The target is the Cyclic-phosphate processing Receiver domain-containing protein from Uabimicrobium amorphum.

Target sequence: MKETMTKILRILIVEDLPERQQQICNMYKEHAWVTTTISTHAIRLVNAYDFDLIHLDYNLAEQTTGLEVAECLAKSRNAQTQVVIHSMNPDGAKKMSQLIVNVEVIPISKLLKKDIYTKRLKEQLKKEQVNWNYVFKGYM

Starting binder sequence: MPEWAKQFVSSVKKLMRILKEYGDKMTDEQKQSLVRLVKVLIAILKDEGEPDPYRELYSELKKIV

Co-folded model of the target and the binder:
């Protein structure tokens, strides 16, 4: 391949609130994202497809939660996929994070406060592999 | 149409737009990866509800691939 194009990430966004979906999608405008609002569809997706990144909320539509998704994800082909838990529910976020190998808990208010995460991601997309620990690590 | 299905249809349309606009600049592996994702979404639409959208979406996918 003569010229390397910007990598297009495959991103699953599990979130039932439209405003939050929009905000997370805006972080990843150029990427291939899928949004879903209930646990059963998220579970089908993580069992059927390898994603590069998963955003996961605790409170979902139809009285489902992200905990069900995290339990299935841990046993799925996405068991090693990077997850960002963007929930504002600290107890739910803790429960989910205990099940996921590659995880960062970043409440959506912190995730959107500055553009540092998107800047770090753009840097990493120029490299052979994305270092997710660098992208989502804390900042000062 | 239920809201989850509207979101899947919207996601499929975005994915097909990416394939159309950037396909010449992708490797075959990258293209087939996105095609597989479109097919997964269409399969869920077929299995769980909306008979008409999946047929149209699948037809549109074949024009790109």
């Amino acid at each position: 391949m003569k010229e390397t194009m910007t990598k297009i990430l495959r991103i699953l966004i599990v979130e039932d609130l439209p405003e939050r979906q929009q905000q997370i999608c805006n972080m990843y405008k150029e990427h291939a994202w899928v949004t879903t609002t209930i646990s059963t569809h998220a579970i089908r997706l993580v069992n059927a497809y390898d994603f590069d990144l998963i955003h996961l909320d605790y409170n979902l539509a139809e009285q489902t939660t992200g905990l069900e998704v995290a339990e299935c994800l841990a046993k799925s082909r996405n068991a090693q996929t990077q997850v960002v838990i963007h929930s504002m529910n600290p107890d739910g976020a803790k429960k989910m994070s205990q099940l996921i190998v590659n995880v960062e808990v970043i409440p959506i208010s912190k995730l959107l406060k500055k553009d540092i995460y998107t800047k770090r991601l753009k840097e990493q997309l120029k490299k052979e592999q994305v270092n997710w620990n660098y992208v989502f690590k804390g900042y000062m | 149409m239920p809201e989850w299905a509207k979101q899947f249809v919207s996601s499929v349309k975005k994915l097909m737009r990416i394939l159309k606009e950037y396909g010449d600049k992708m490797t075959d592996e990258q293209k087939q990866s996105l095609v597989r994702l479109v097919k997964v979404l269409i399969a869920i639409l077929k299995d769980e509800g909306e008979p008409d959208p999946y047929r149209e979406l699948y037809s549109e996918l074949k024009k790109i691939v």

All structures and binding effects described here are computed predictions, not experimental findings.

The first step, Ser33→Pro, leaves the binder's predicted hold on the target about as it was. Ser33, in the binder's second helix, hydrogen-bonds through its side chain to the target's Arg10 and Tyr49. Proline has no hydroxyl and keeps only a backbone bond to Tyr49, so the side-chain bonds appear dispensable. The starting design remains the current lead.

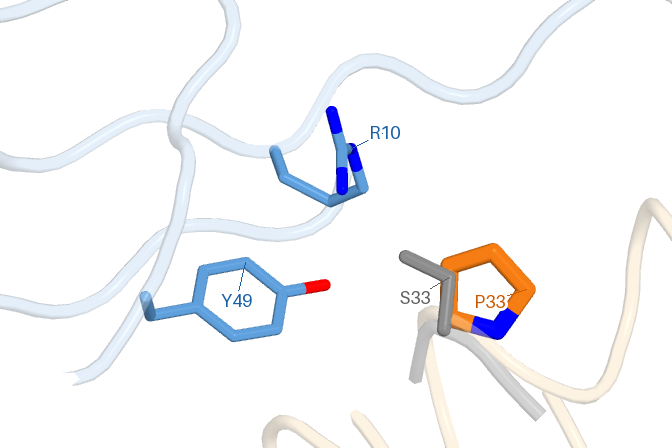
Ser33→Pro beside target Arg10 and Tyr49, with the old side chain gray, the new one orange and target residues blue. These views use one predicted model apiece and draw its polar contacts as dashes; the text counts only contacts that most of the models share.

Leu34→Arg, at the next position, strongly disfavors binding in the model. Leucine rests against the target's Arg10. Arginine does too, and adds a hydrogen bond to the backbone of target Ile8, but it brings two positive charges together. Their repulsion probably outweighs the new bond, and Leu34 stays.

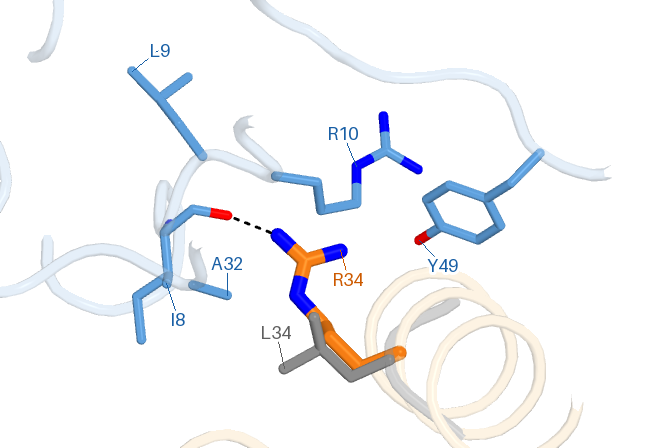
Leu34→Arg with target Ile8, Arg10, Ala32 and Tyr49.

Predicted binding strength for Asp47→Ser seems level with the current lead. Asp47, in the second helix, forms a salt bridge with the target's Arg44, and serine replaces it with a hydrogen bond. A neutral polar partner apparently serves about as well, but the substitution is not kept.

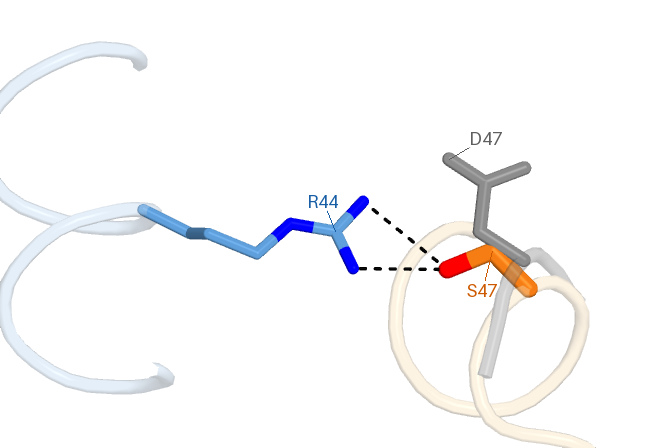
Asp47→Ser beside target Arg44.

Lys25→Ala/Leu34→Ala/Glu48→Asp is predicted to be highly unfavorable for binding. All three side chains shorten. Position 25, in the binder's loop, loses the target's Met5, and position 34 leaves target Arg10 and only grazes Tyr49. Asp48 still hydrogen-bonds to target His41 but lacks glutamate's salt bridge to Arg44. Lost packing is a plausible cause, though no substitution can be singled out, and the set is dropped.

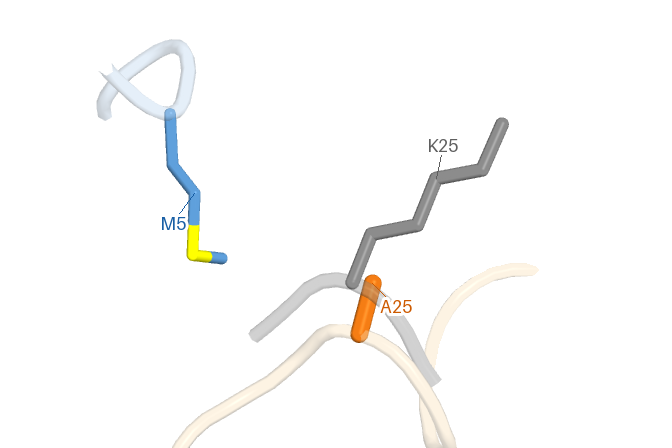
Lys25→Ala near target Met5.

As I read the prediction, Trp4→Phe is a non-event for binding. Either aromatic ring, early in the first helix, lies against the target's His41. The binder's Glu48 also loses its salt bridge to target Arg44 with no evident cost, a hint that this pairing matters little. The current lead keeps Trp4.

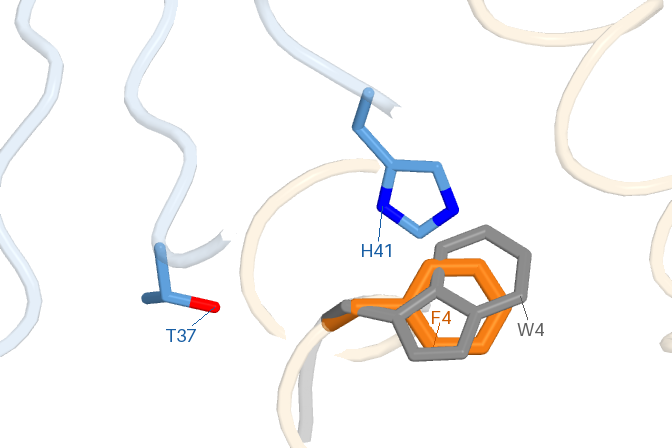
Trp4→Phe with target Thr37 and His41.

If Trp4→Leu/Leu34→Trp/Asp47→Glu is introduced, binding is expected to weaken sharply. Leu4 still meets the target's His41 and Glu47 still pairs with its Arg44, while Trp34 spreads across target Ile8, Arg10 and Ala32. The Glu48 salt bridge disappears again. These contacts do not explain so large a loss. The bulky Trp34 is a suspect, since every replacement of Leu34 has accompanied a steep drop, but it is not tested alone. The set is discarded.

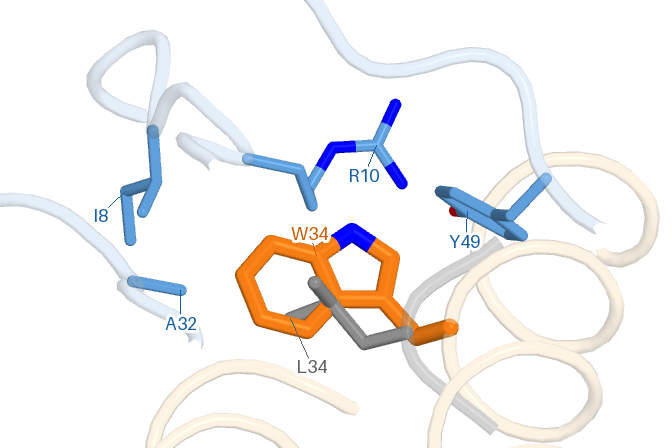
Leu34→Trp among target Ile8, Arg10, Ala32 and Tyr49.

Lys25→Leu leaves the modelled grip essentially unchanged. Both side chains reach from the loop to the target's Met5, which suggests that this contact uses lysine's hydrocarbon stem and has little need of its charge. Lys25 stays.

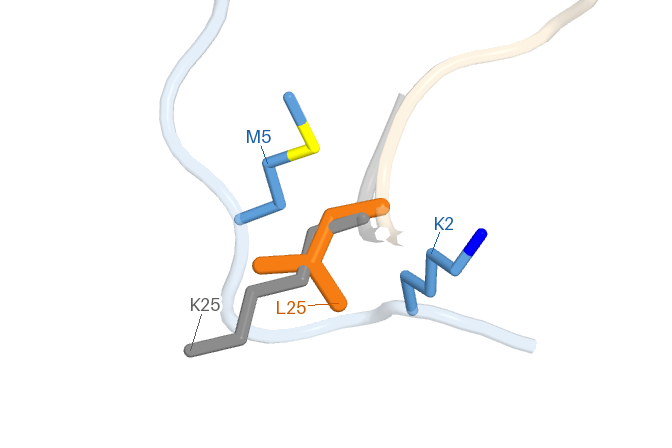
Lys25→Leu near target Lys2 and Met5.

Leu41→Ile, within the second helix, is predicted to favor binding. Both isomers sit against the target's Val34, but isoleucine branches closer to the backbone. With it in place, the binder's Phe8 gains contact with target Val34, Thr36 and Leu45, while Glu48 gives up its salt bridge. The new shape may let the two helices settle more snugly on this largely nonpolar patch. This variant becomes the current lead.

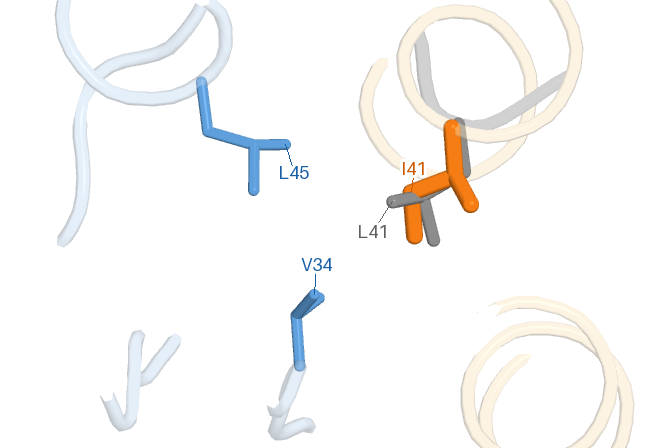
Leu41→Ile with target Val34 and Leu45.

Computed binding strength for Gln7→Met/Leu15→Phe/Ile18→Val is far lower than for the current lead. In the first helix, Met7 touches the target's Gln21 but loses glutamine's hydrogen bond to it. Phe15 extends beyond target Ala32 onto Trp33 and Val34, and Val18 leaves Ala32 and only brushes Ile8. The binder's Ser11 also loses its hydrogen bond to the backbone of target Thr35. The larger ring may push the helix off this strand, though the effects cannot be separated. None is kept.

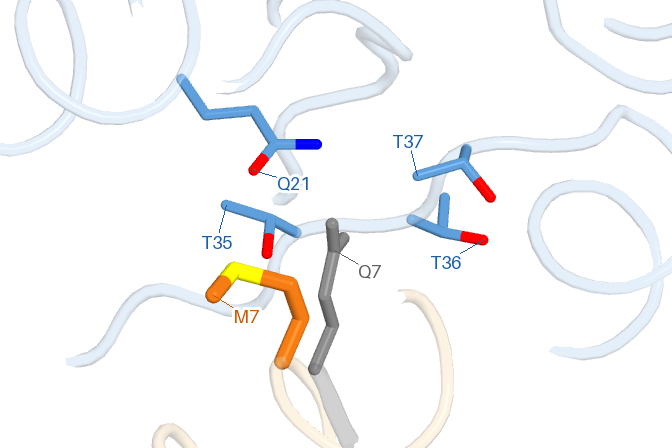
Gln7→Met with target Gln21, Thr35, Thr36 and Thr37.

Ile18→Ala/Arg36→Tyr/Val40→Tyr is unfavorable for binding in the prediction. Ala18 no longer reaches the target's Ala32, while Tyr36 lies on target Tyr49 as arginine did. Tyr40 keeps valine's contact with target Ala48, adds Arg44 and Leu45, and hydrogen-bonds to the Arg44 backbone. Yet the binder's Trp4, Lys14 and Ile44 each lose a contact. Added bulk on the second helix may come at the expense of fit elsewhere, and the current lead stands.

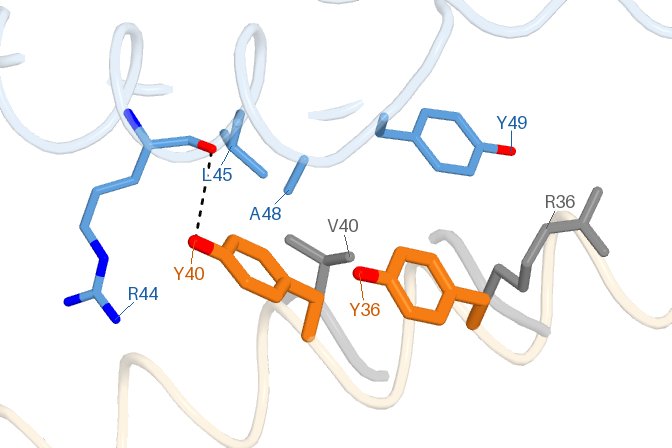
Val40→Tyr and Arg36→Tyr with target Arg44, Leu45, Ala48 and Tyr49.

The way I read the model, Leu37→Val/Ile44→Pro/Glu48→Thr is a heavy loss for binding. In the current lead, Leu37 nestles against the target's Tyr49 and Phe51, Ile44 covers its His41, Arg44 and Leu45, and Glu48 makes only glancing contact. The variant cannot be placed reliably on the target, so its contacts are unknown. Proline within a helix removes a backbone hydrogen bond, and valine has less reach than leucine. Either could undermine the second helix's fit, and the set is rejected.

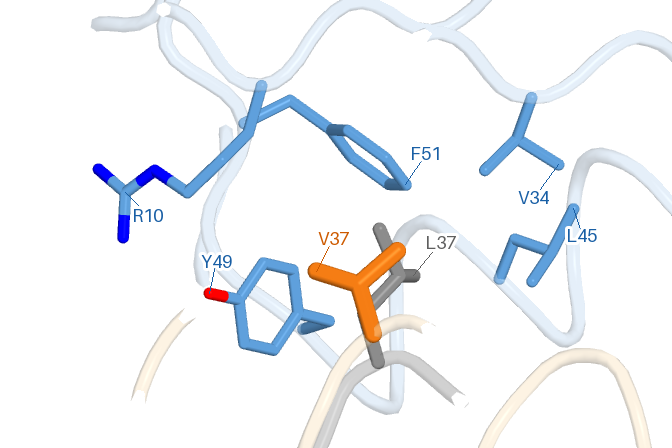
Leu37→Val with target Val34, Leu45, Tyr49 and Phe51.

With Ser10→Ala, binding is expected to stay about the same. Neither residue makes lasting contact with the target from this spot on the first helix, so there is little to gain or lose. Ser10 remains.

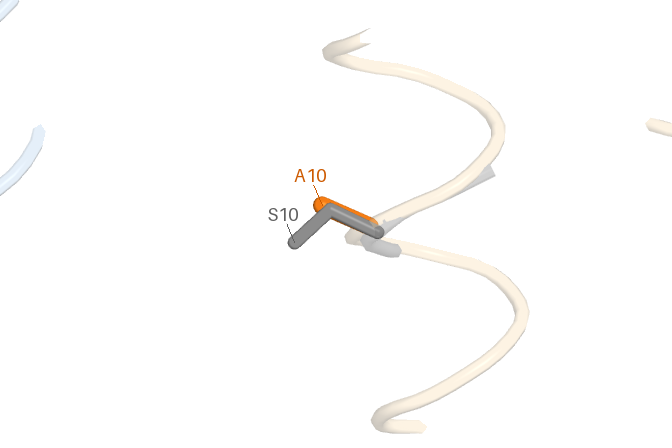
Ser10→Ala, with no target residue close enough to be drawn.

Ala43→Gln leaves the predicted hold much as it was. Alanine only skims the target's Arg44 from the second helix, and the longer glutamine does no more. The position seems peripheral, and alanine stays.

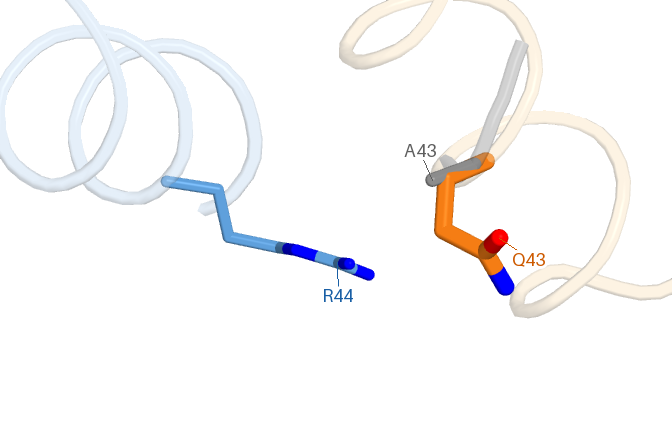
Ala43→Gln near target Arg44.

Gln7→Ser/Lys14→Asn/Tyr22→Lys, all in the first helix, favors binding in the model. Position 7 gives up the target's Gln21 and hydrogen-bonds instead to its Thr35 side chain and the backbone of Thr35 and Thr36. Position 14 trades a bond to the backbone of target Lys29 for one to the backbone of Trp33, whose side chain it still touches. Lys22 loses tyrosine's contact with target Met5, keeps Ile8 and forms a salt bridge with Glu30.

Nearby, the binder's Ser11 gains a bond to the target's Thr35 side chain, Leu15 reaches target Val34, and Arg17 takes over the bond to Lys29. Short polar side chains plausibly let the helix lie close along the target's strand and satisfy its exposed backbone groups. The credit belongs to the three substitutions together, and all enter the current lead.

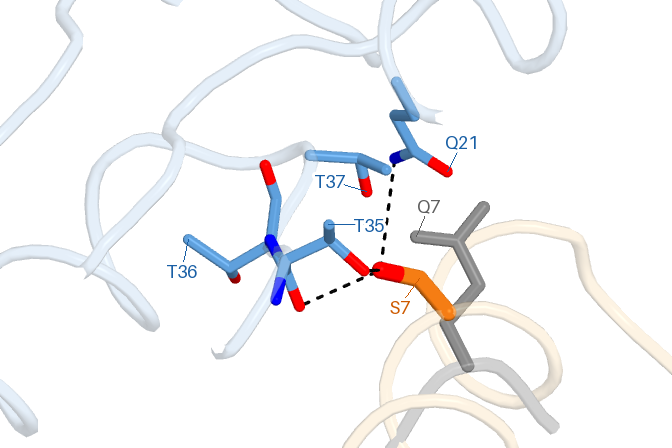
Gln7→Ser with target Gln21, Thr35, Thr36 and Thr37.

Modelled binding strength for Glu3→Gln/Ile18→Val/Gln30→Met is level with the current lead. Gln3 makes firmer contact with the target's Pro18, and Met30 newly reaches its Arg10. Val18 keeps only a faint touch on target His31, where isoleucine sat firmly. These changes may be minor or may cancel, and they are not carried forward.

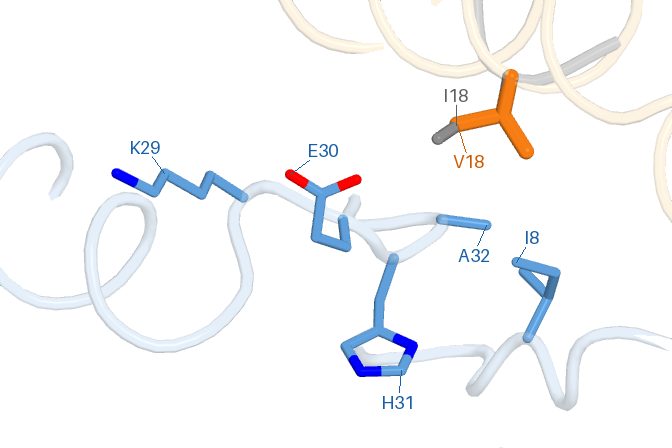
Ile18→Val with target Ile8, Glu30, His31 and Ala32.

Glu3→Gln/Ser11→Arg/Leu15→Gly is predicted to be very unfavorable for binding. Gln3 makes no stable contact here. Arg11 lies over the target's Trp33 and Val34 but loses serine's hydrogen bonds to Thr35, and Gly15 abandons target Ala32 and Val34. The binder's Ser7 and Asn14 lose bonds to the strand too. Since Gln3 was tolerated in the previous step, the likelier causes are a long arginine in a tight space and a glycine that removes packing and destabilizes the helix. The set is dropped.

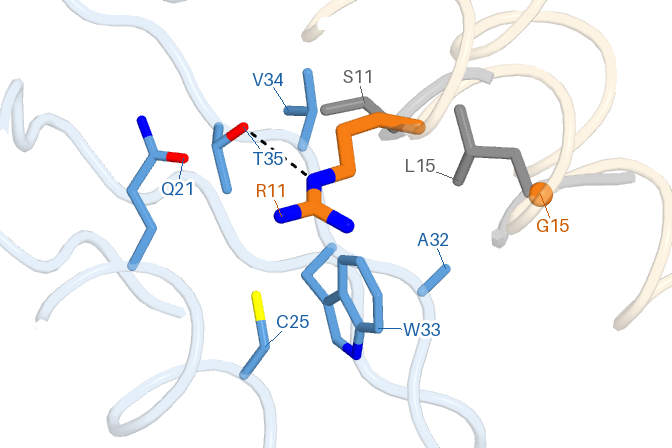
Ser11→Arg and Leu15→Gly with target Ala32, Trp33, Val34 and Thr35.

The best design overall carries Leu41→Ile and Gln7→Ser/Lys14→Asn/Tyr22→Lys. It is predicted to bind better than the starting design, with a confidently modelled interface.

Final binder sequence: MPEWAKSFVSSVKNLMRILKEKGDKMTDEQKQSLVRLVKVIIAILKDEGEPDPYRELYSELKKIV

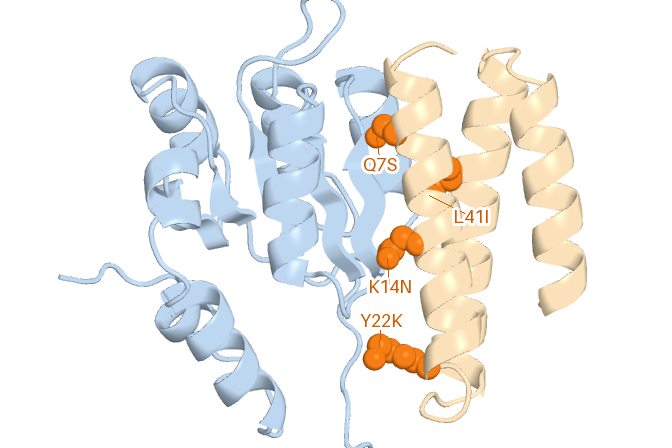
The final complex, with the target pale blue, the binder pale orange and the side chains that differ from the start as orange spheres.

For this target, the predictions favor a first helix lying close along the strand from Ala32 to Thr36, with short polar side chains at binder positions 7, 11 and 14 to hydrogen-bond to it. The binder's Lys22 complements target Glu30, though its separate contribution is untested. They also favor well-fitted nonpolar side chains: binder Leu15 and Ile41 on target Val34, Leu34 beside Arg10 and Ala32, Leu37 against Tyr49 and Phe51, and Ile44 and Phe8 over His41 and Leu45. Either tryptophan or phenylalanine serves at binder position 4.

Binder positions 10, 25, 33, 43 and 47 tolerate the single substitutions tried, and salt bridges to target Arg44 seem optional. The clearest thing to avoid is a positive charge at binder position 34, next to target Arg10. On the weaker evidence of combined substitutions, the predictions also disfavor a bulky residue at 11, much larger or smaller residues at 15 and 34, and proline at 44.